# Nanobody variants against a Bacteroidales helix-turn-helix domain protein

Target, a helix-turn-helix domain protein from Bacteroidales (possibly one domain of it): MENKSLGMIIREERKKKSLTQAQLGRLIGLKESRVSKIEHGAPITPEVASFILGKMGSALQINVVDKSGFNSEESDFVVSVINNFADEKKVPLTQAYSYIVTFKGMDFLRQYQDIEKTLSNQEIVNDVSRVCANNGGRL

Starting nanobody, numbered sequentially along the chain: QWQLVESGGGLVQAGGSLRLSCTASGFTISDYAMGWYRQTAGNEREWVAFIKTGGTIGYADSVKGRFTISRDNAKNTVYLQMNSLKPEDTAVYYCAAIDMDRIRDSWGQGTPVTVSS

The predicted pose of the binder on its target:
């Protein structure tokens, strides 16, 4: 999940509805320049964002989710695995993280970390890679 | 239907040895990681040992040097040799077939082990 600002969310929805900034401005009672500033990070409240999205026929939903399910020591191990995976596969860390989360590699680590911690870094990366590949992953 | 049947548990004095066996039916143990877990009353199961399809073996720190996992593919059986037993090794021991790719385990009914001081 990408970390998006409220302005970026508005910009993406405006584009999806095929509206120009000027058209959105007229819809919400703001000048085009103000819409541009909002989309580029001018601070707005979630209430203002919800109003703007509402004028485009959309709603803002904010969810609170658990960050991981790992304690501090478990998080250190998982971070180490992701780094070693990225190094071995020669991909950016963010790509390695996204891949491992998407294709059940994180679920595998959550279930089997006690076993995996006893193995070499190479064996751990091999296990994660196999799990991801068998669950639809192609790197 | 997959089945795992543990045997070899019992009562033993501290310092003694036991050999647990786990015979599988309905599947071939060489196709899966096989492991041993144990559970004391009121606690979650803890991992003890495993052996991967390729032969890689791992042990929990609490048993390393005292316990040995092995398998006999011809008998479709996994073993846990437990030496130098301590009272804290008292638990119900479970054999597991570990499907790492599907992130799920199949379990036996367990065999109780009691180590008296």

All structures and binding outcomes here were predicted by computation, and none was measured.

## 1. Phe50 to Ala

Swapping binder Phe50 to Ala in CDR2 was predicted to strengthen binding, and this variant became the running best. The phenyl ring had rested against target Ile115 and Leu119, whereas alanine reached only Ile115. Lost contact alone does not explain a gain, but the ring may have crowded this hydrophobic patch.

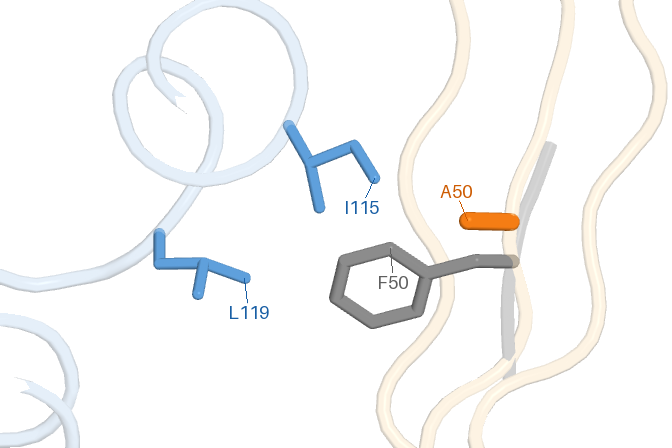
Phe50 to Ala beside target Ile115 and Leu119, with the old side chain gray, the new one orange and target residues blue. In every panel, a dashed line is a polar contact in that particular model; the description keeps to bonds found in a majority of the models.

## 2. Met100 to Tyr

With Met100 to Tyr in the binder's CDR3, computed binding went down sharply. Methionine had nestled among target Phe108, Tyr112 and Ile115. The variant could not be placed reliably, so its contacts were unknown. Tyrosine's polar hydroxyl may have suited these largely nonpolar surroundings poorly.

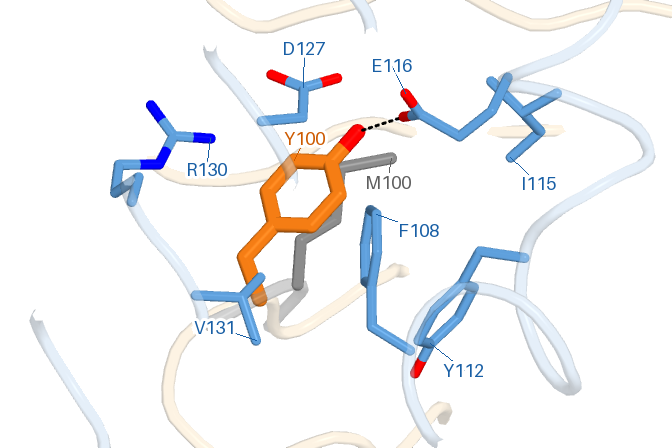
Met100 to Tyr, with target residues including Phe108, Tyr112 and Ile115.

## 3. Thr56 to Arg

The CDR2 swap Thr56 to Arg was predicted to be strongly deleterious. Threonine had only grazed target Leu119 and Glu123, and the arginine variant gave no trustworthy complex. With so little contact to lose, the cost probably came from the added length or positive charge.

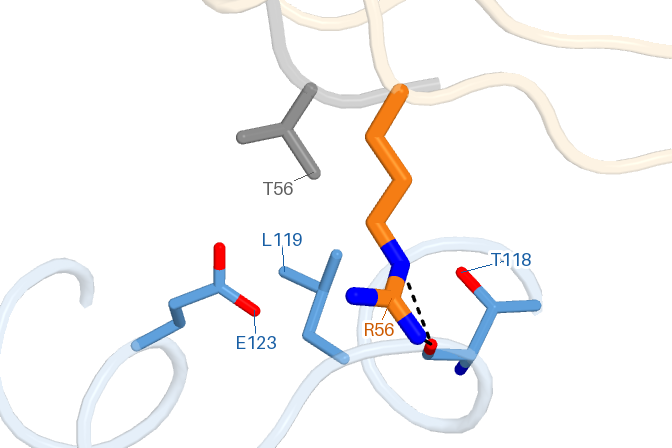
Thr56 to Arg near target Thr118, Leu119 and Glu123.

## 4. Ile103 to Ala

Predicted affinity was lower after Ile103 to Ala in CDR3, and the swap was dropped. Isoleucine had lain across target Lys104, Asp107, Phe108, Gln111 and Tyr112, while alanine touched only Gln111. A methyl group was apparently too small to cover this stretch of the target.

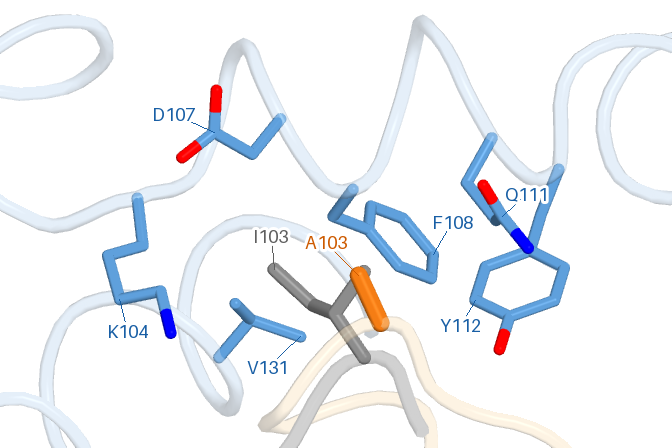
Ile103 to Ala, with target residues including Lys104, Asp107, Phe108, Gln111 and Tyr112.

## 5. Asp101 to Arg

Asp101 to Arg, a charge reversal in CDR3, was predicted to be neutral and was not carried forward. Aspartate had formed a salt bridge with target Arg130, a hydrogen bond and close contact with Asn134, and a backbone hydrogen bond to Asn135.

Arginine gave up the Arg130 and Asn135 links but stayed against Asn134, with a backbone hydrogen bond to it. Binder Ile103 also gained contact with target Val131. Either the new contacts offset the losses, or the salt bridge had contributed little.

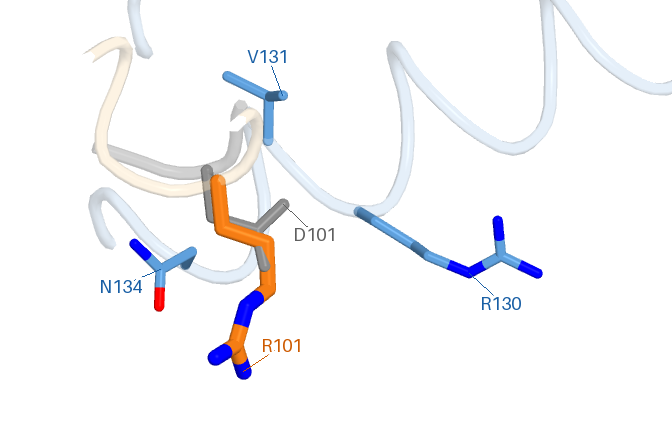
Asp101 to Arg beside target Arg130, Val131 and Asn134.

## 6. Thr56 to Lys

The variant carrying Thr56 to Lys in CDR2 was predicted to bind far worse than the running best. Threonine had sat at the fringe of target Leu119 and Glu123, and no dependable arrangement emerged with lysine. Together with the arginine result, this suggested that long, positive side chains were a poor match here despite the nearby glutamate.

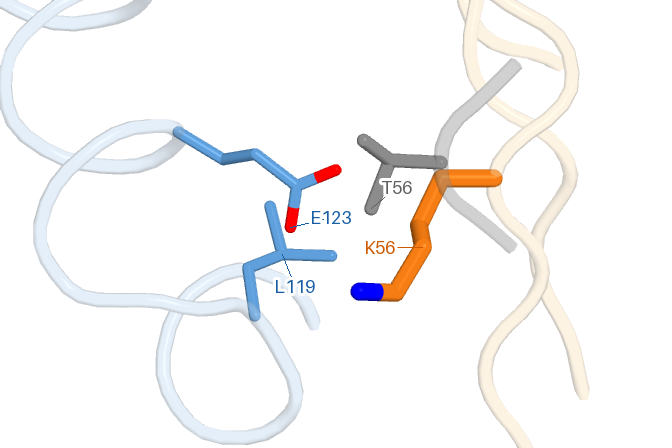
Thr56 to Lys near target Leu119 and Glu123.

## 7. Asp101 to Pro

Changing Asp101 to Pro in CDR3 was predicted to weaken binding greatly. Aspartate had made polar links to target Arg130, Asn134 and Asn135, but the proline complex was too uncertain to interpret. Since arginine had been tolerated, loss of the negative charge was an unlikely cause. Proline restricts the backbone and lacks an amide hydrogen, so it may have disturbed the loop's shape or hydrogen bonding.

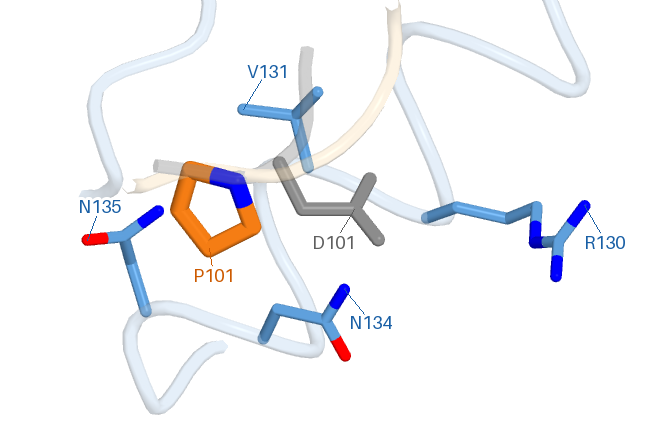
Asp101 to Pro with target Arg130, Val131, Asn134 and Asn135.

## 8. Arg104 to Ile

Computed binding fell steeply with Arg104 to Ile in CDR3. Arginine's contact had been a backbone hydrogen bond to target Tyr112, which isoleucine could in principle also make. The variant had no reliable placement, and the contacts left the result unexplained. A side chain branching close to the backbone might have shifted the loop.

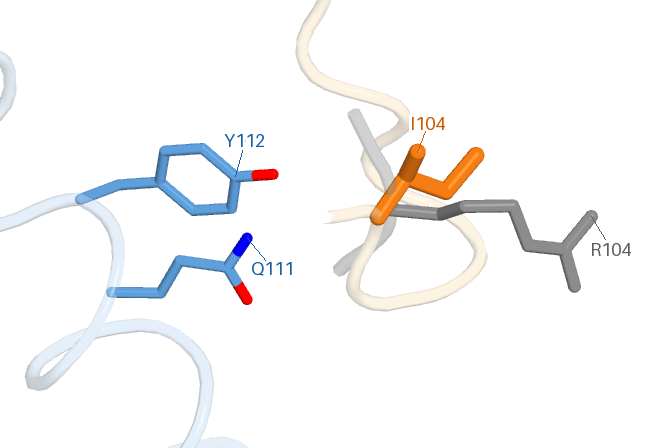
Arg104 to Ile beside target Gln111 and Tyr112.

## 9. Asp105 to Asn

Asp105 to Asn in CDR3 was predicted to be beneficial, and it joined Ala50 in the running best. Aspartate had hydrogen-bonded to target Gln111 and Tyr112 and leaned against the latter. Asparagine kept only the hydrogen bond to Tyr112, and binder Met100 lost its contact with that tyrosine.

These losses did not account for the improvement. One possibility is that a neutral amide cost less to withdraw from water than a carboxylate.

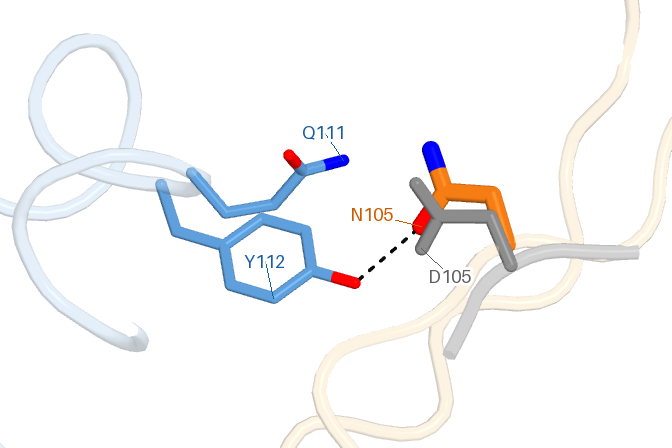
Asp105 to Asn beside target Gln111 and Tyr112.

## 10. Thr56 to Arg

On the running best that now carried Asn105, Thr56 to Arg in CDR2 lowered predicted affinity. In this background, threonine had touched target Glu123 and hydrogen-bonded to it. Arginine stayed against Glu123 and formed a salt bridge, but binder Lys52 lost its own bridge to that residue.

Binder Met100 regained contact with target Tyr112 and Ile115, evidently without making up the difference. Competition with Lys52 for the glutamate could explain this result and would also fit the earlier arginine and lysine variants.

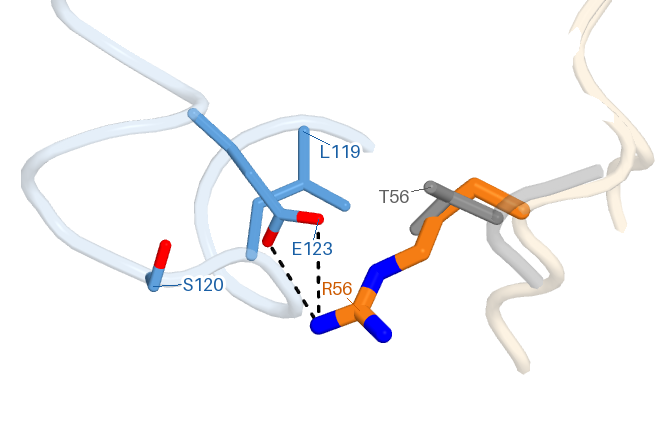
Thr56 to Arg with target Leu119, Ser120 and Glu123.

## 11. Met100 to Tyr

The CDR3 swap Met100 to Tyr, repeated alongside Asn105, was predicted to be deleterious. Methionine and tyrosine each contacted just target Phe108, so the larger residue found no new partner. The contacts did not explain the decline, though a poorly accommodated hydroxyl remained plausible.

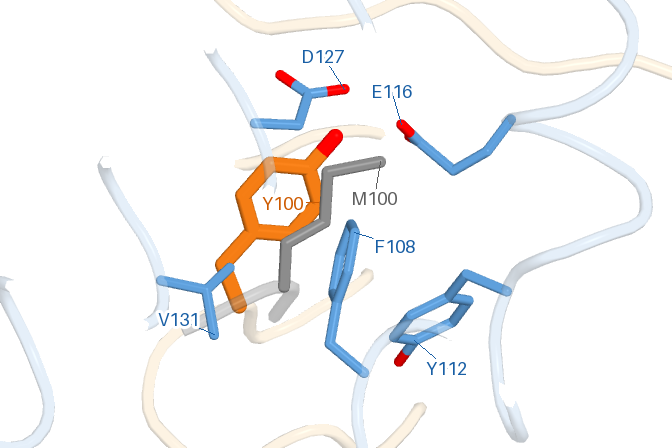
Met100 to Tyr, with target residues including Phe108, Tyr112 and Val131.

## 12. Met100 to Phe

Predicted affinity was higher with Met100 to Phe in CDR3, and this variant became the running best. Where methionine had met only target Phe108, phenylalanine lay against both Phe108 and Tyr112. A nonpolar ring seemed to suit these aromatic neighbours. Because tyrosine differs from phenylalanine only by its hydroxyl, that group was a likelier cause of the tyrosine results than the ring.

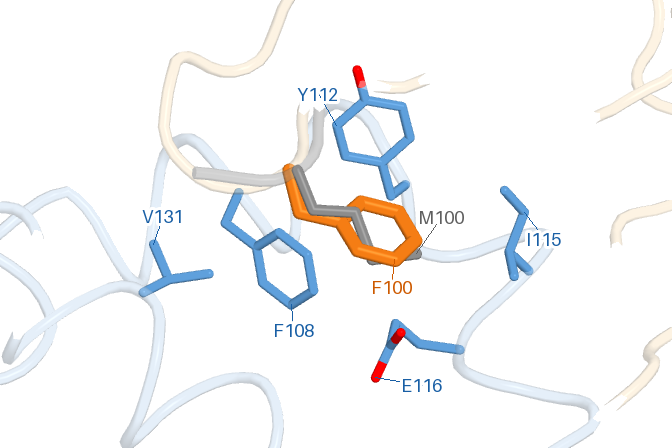
Met100 to Phe, with target residues including Phe108, Tyr112 and Ile115.

## 13. Phe100 to Ile

Swapping Phe100 to Ile in CDR3 sent computed binding far down, so phenylalanine stayed. Isoleucine kept the contact with target Phe108, lost Tyr112, and instead touched Arg130 and Val131. Binder Ile103 also picked up target Val131. Hydrophobicity alone therefore seemed insufficient, and a flat ring reaching Tyr112 probably mattered more than the added contacts.

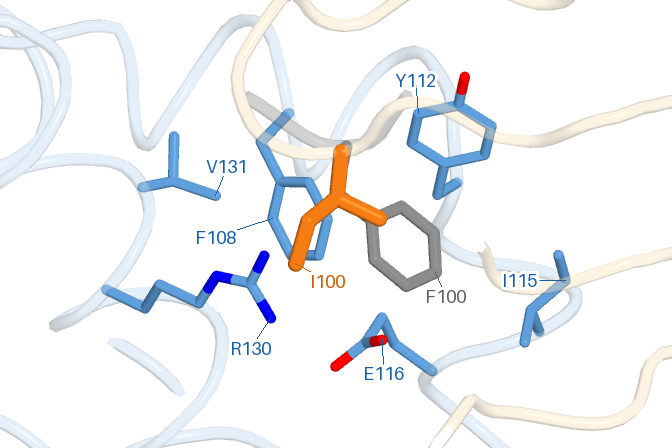
Phe100 to Ile, with target residues including Phe108, Tyr112, Arg130 and Val131.

## 14. Tyr59 to Phe

Tyr59 to Phe in CDR2 left computed binding essentially unchanged, and the running best kept tyrosine. Both residues only brushed target Thr118, suggesting that the hydroxyl mattered little at this edge of the interface.

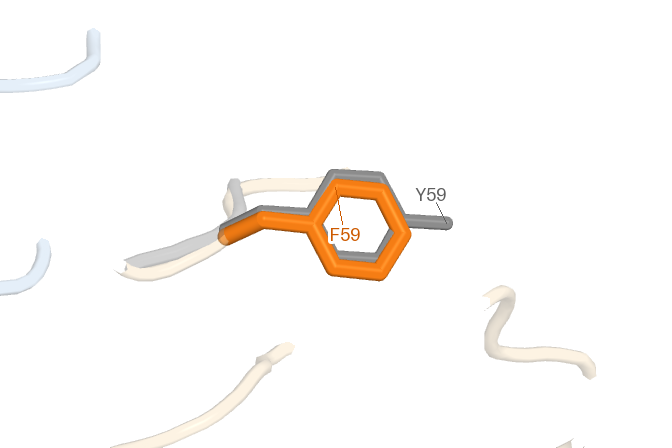
Tyr59 to Phe, with no target residue near enough to be drawn.

## 15. Ile103 to Glu

The CDR3 variant Ile103 to Glu was predicted to bind much worse. Isoleucine had fitted against target Lys104, Asp107, Phe108 and Gln111, while the glutamate variant yielded no credible bound structure. A carboxylate near Phe108 and the acidic Asp107 was probably unfavorable. As with alanine, the result pointed to a need for nonpolar bulk.

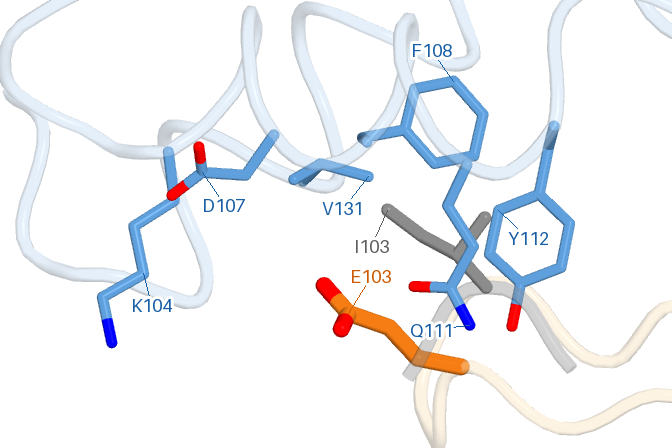
Ile103 to Glu, with target residues including Lys104, Asp107, Phe108 and Gln111.

## The final design

The overall best combined Phe50 to Ala, Asp105 to Asn and Met100 to Phe. It was predicted to bind far better than the starting nanobody, and its interface was modelled with confidence.

Final sequence: QWQLVESGGGLVQAGGSLRLSCTASGFTISDYAMGWYRQTAGNEREWVAAIKTGGTIGYADSVKGRFTISRDNAKNTVYLQMNSLKPEDTAVYYCAAIDFDRIRNSWGQGTPVTVSS

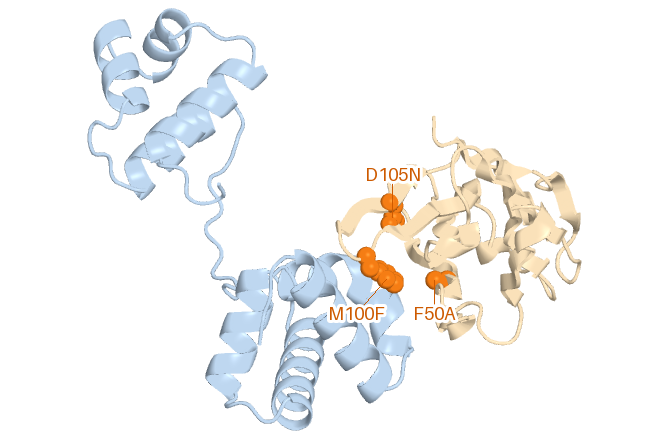
The whole final complex, with the target pale blue, the binder pale orange and the changed side chains Ala50, Phe100 and Asn105 as orange spheres.

## What this target wants from a binder

The predictions favored a CDR3 that covered the helical surface around target Phe108 and Tyr112. On the binder, that meant a nonpolar aromatic ring at position 100, a bulky aliphatic side chain at 103 and a neutral hydrogen-bonding amide at 105. Arg104 was best retained, while position 101 accepted either aspartate or arginine beside target Asn134.

In CDR2, they favored a small residue at 50 against target Ile115 and a short, polar threonine at 56 beside target Glu123. Other binder contacts persisted but were never varied: framework Trp47 against target Asp114, Ile115 and Thr118, Ile98 against target Tyr112, and the salt bridges from Lys52 to target Glu123 and Asp127.

The predictions argued against long, positive side chains at binder position 56, tyrosine or isoleucine at 100, proline at 101, alanine or glutamate at 103, and isoleucine at 104.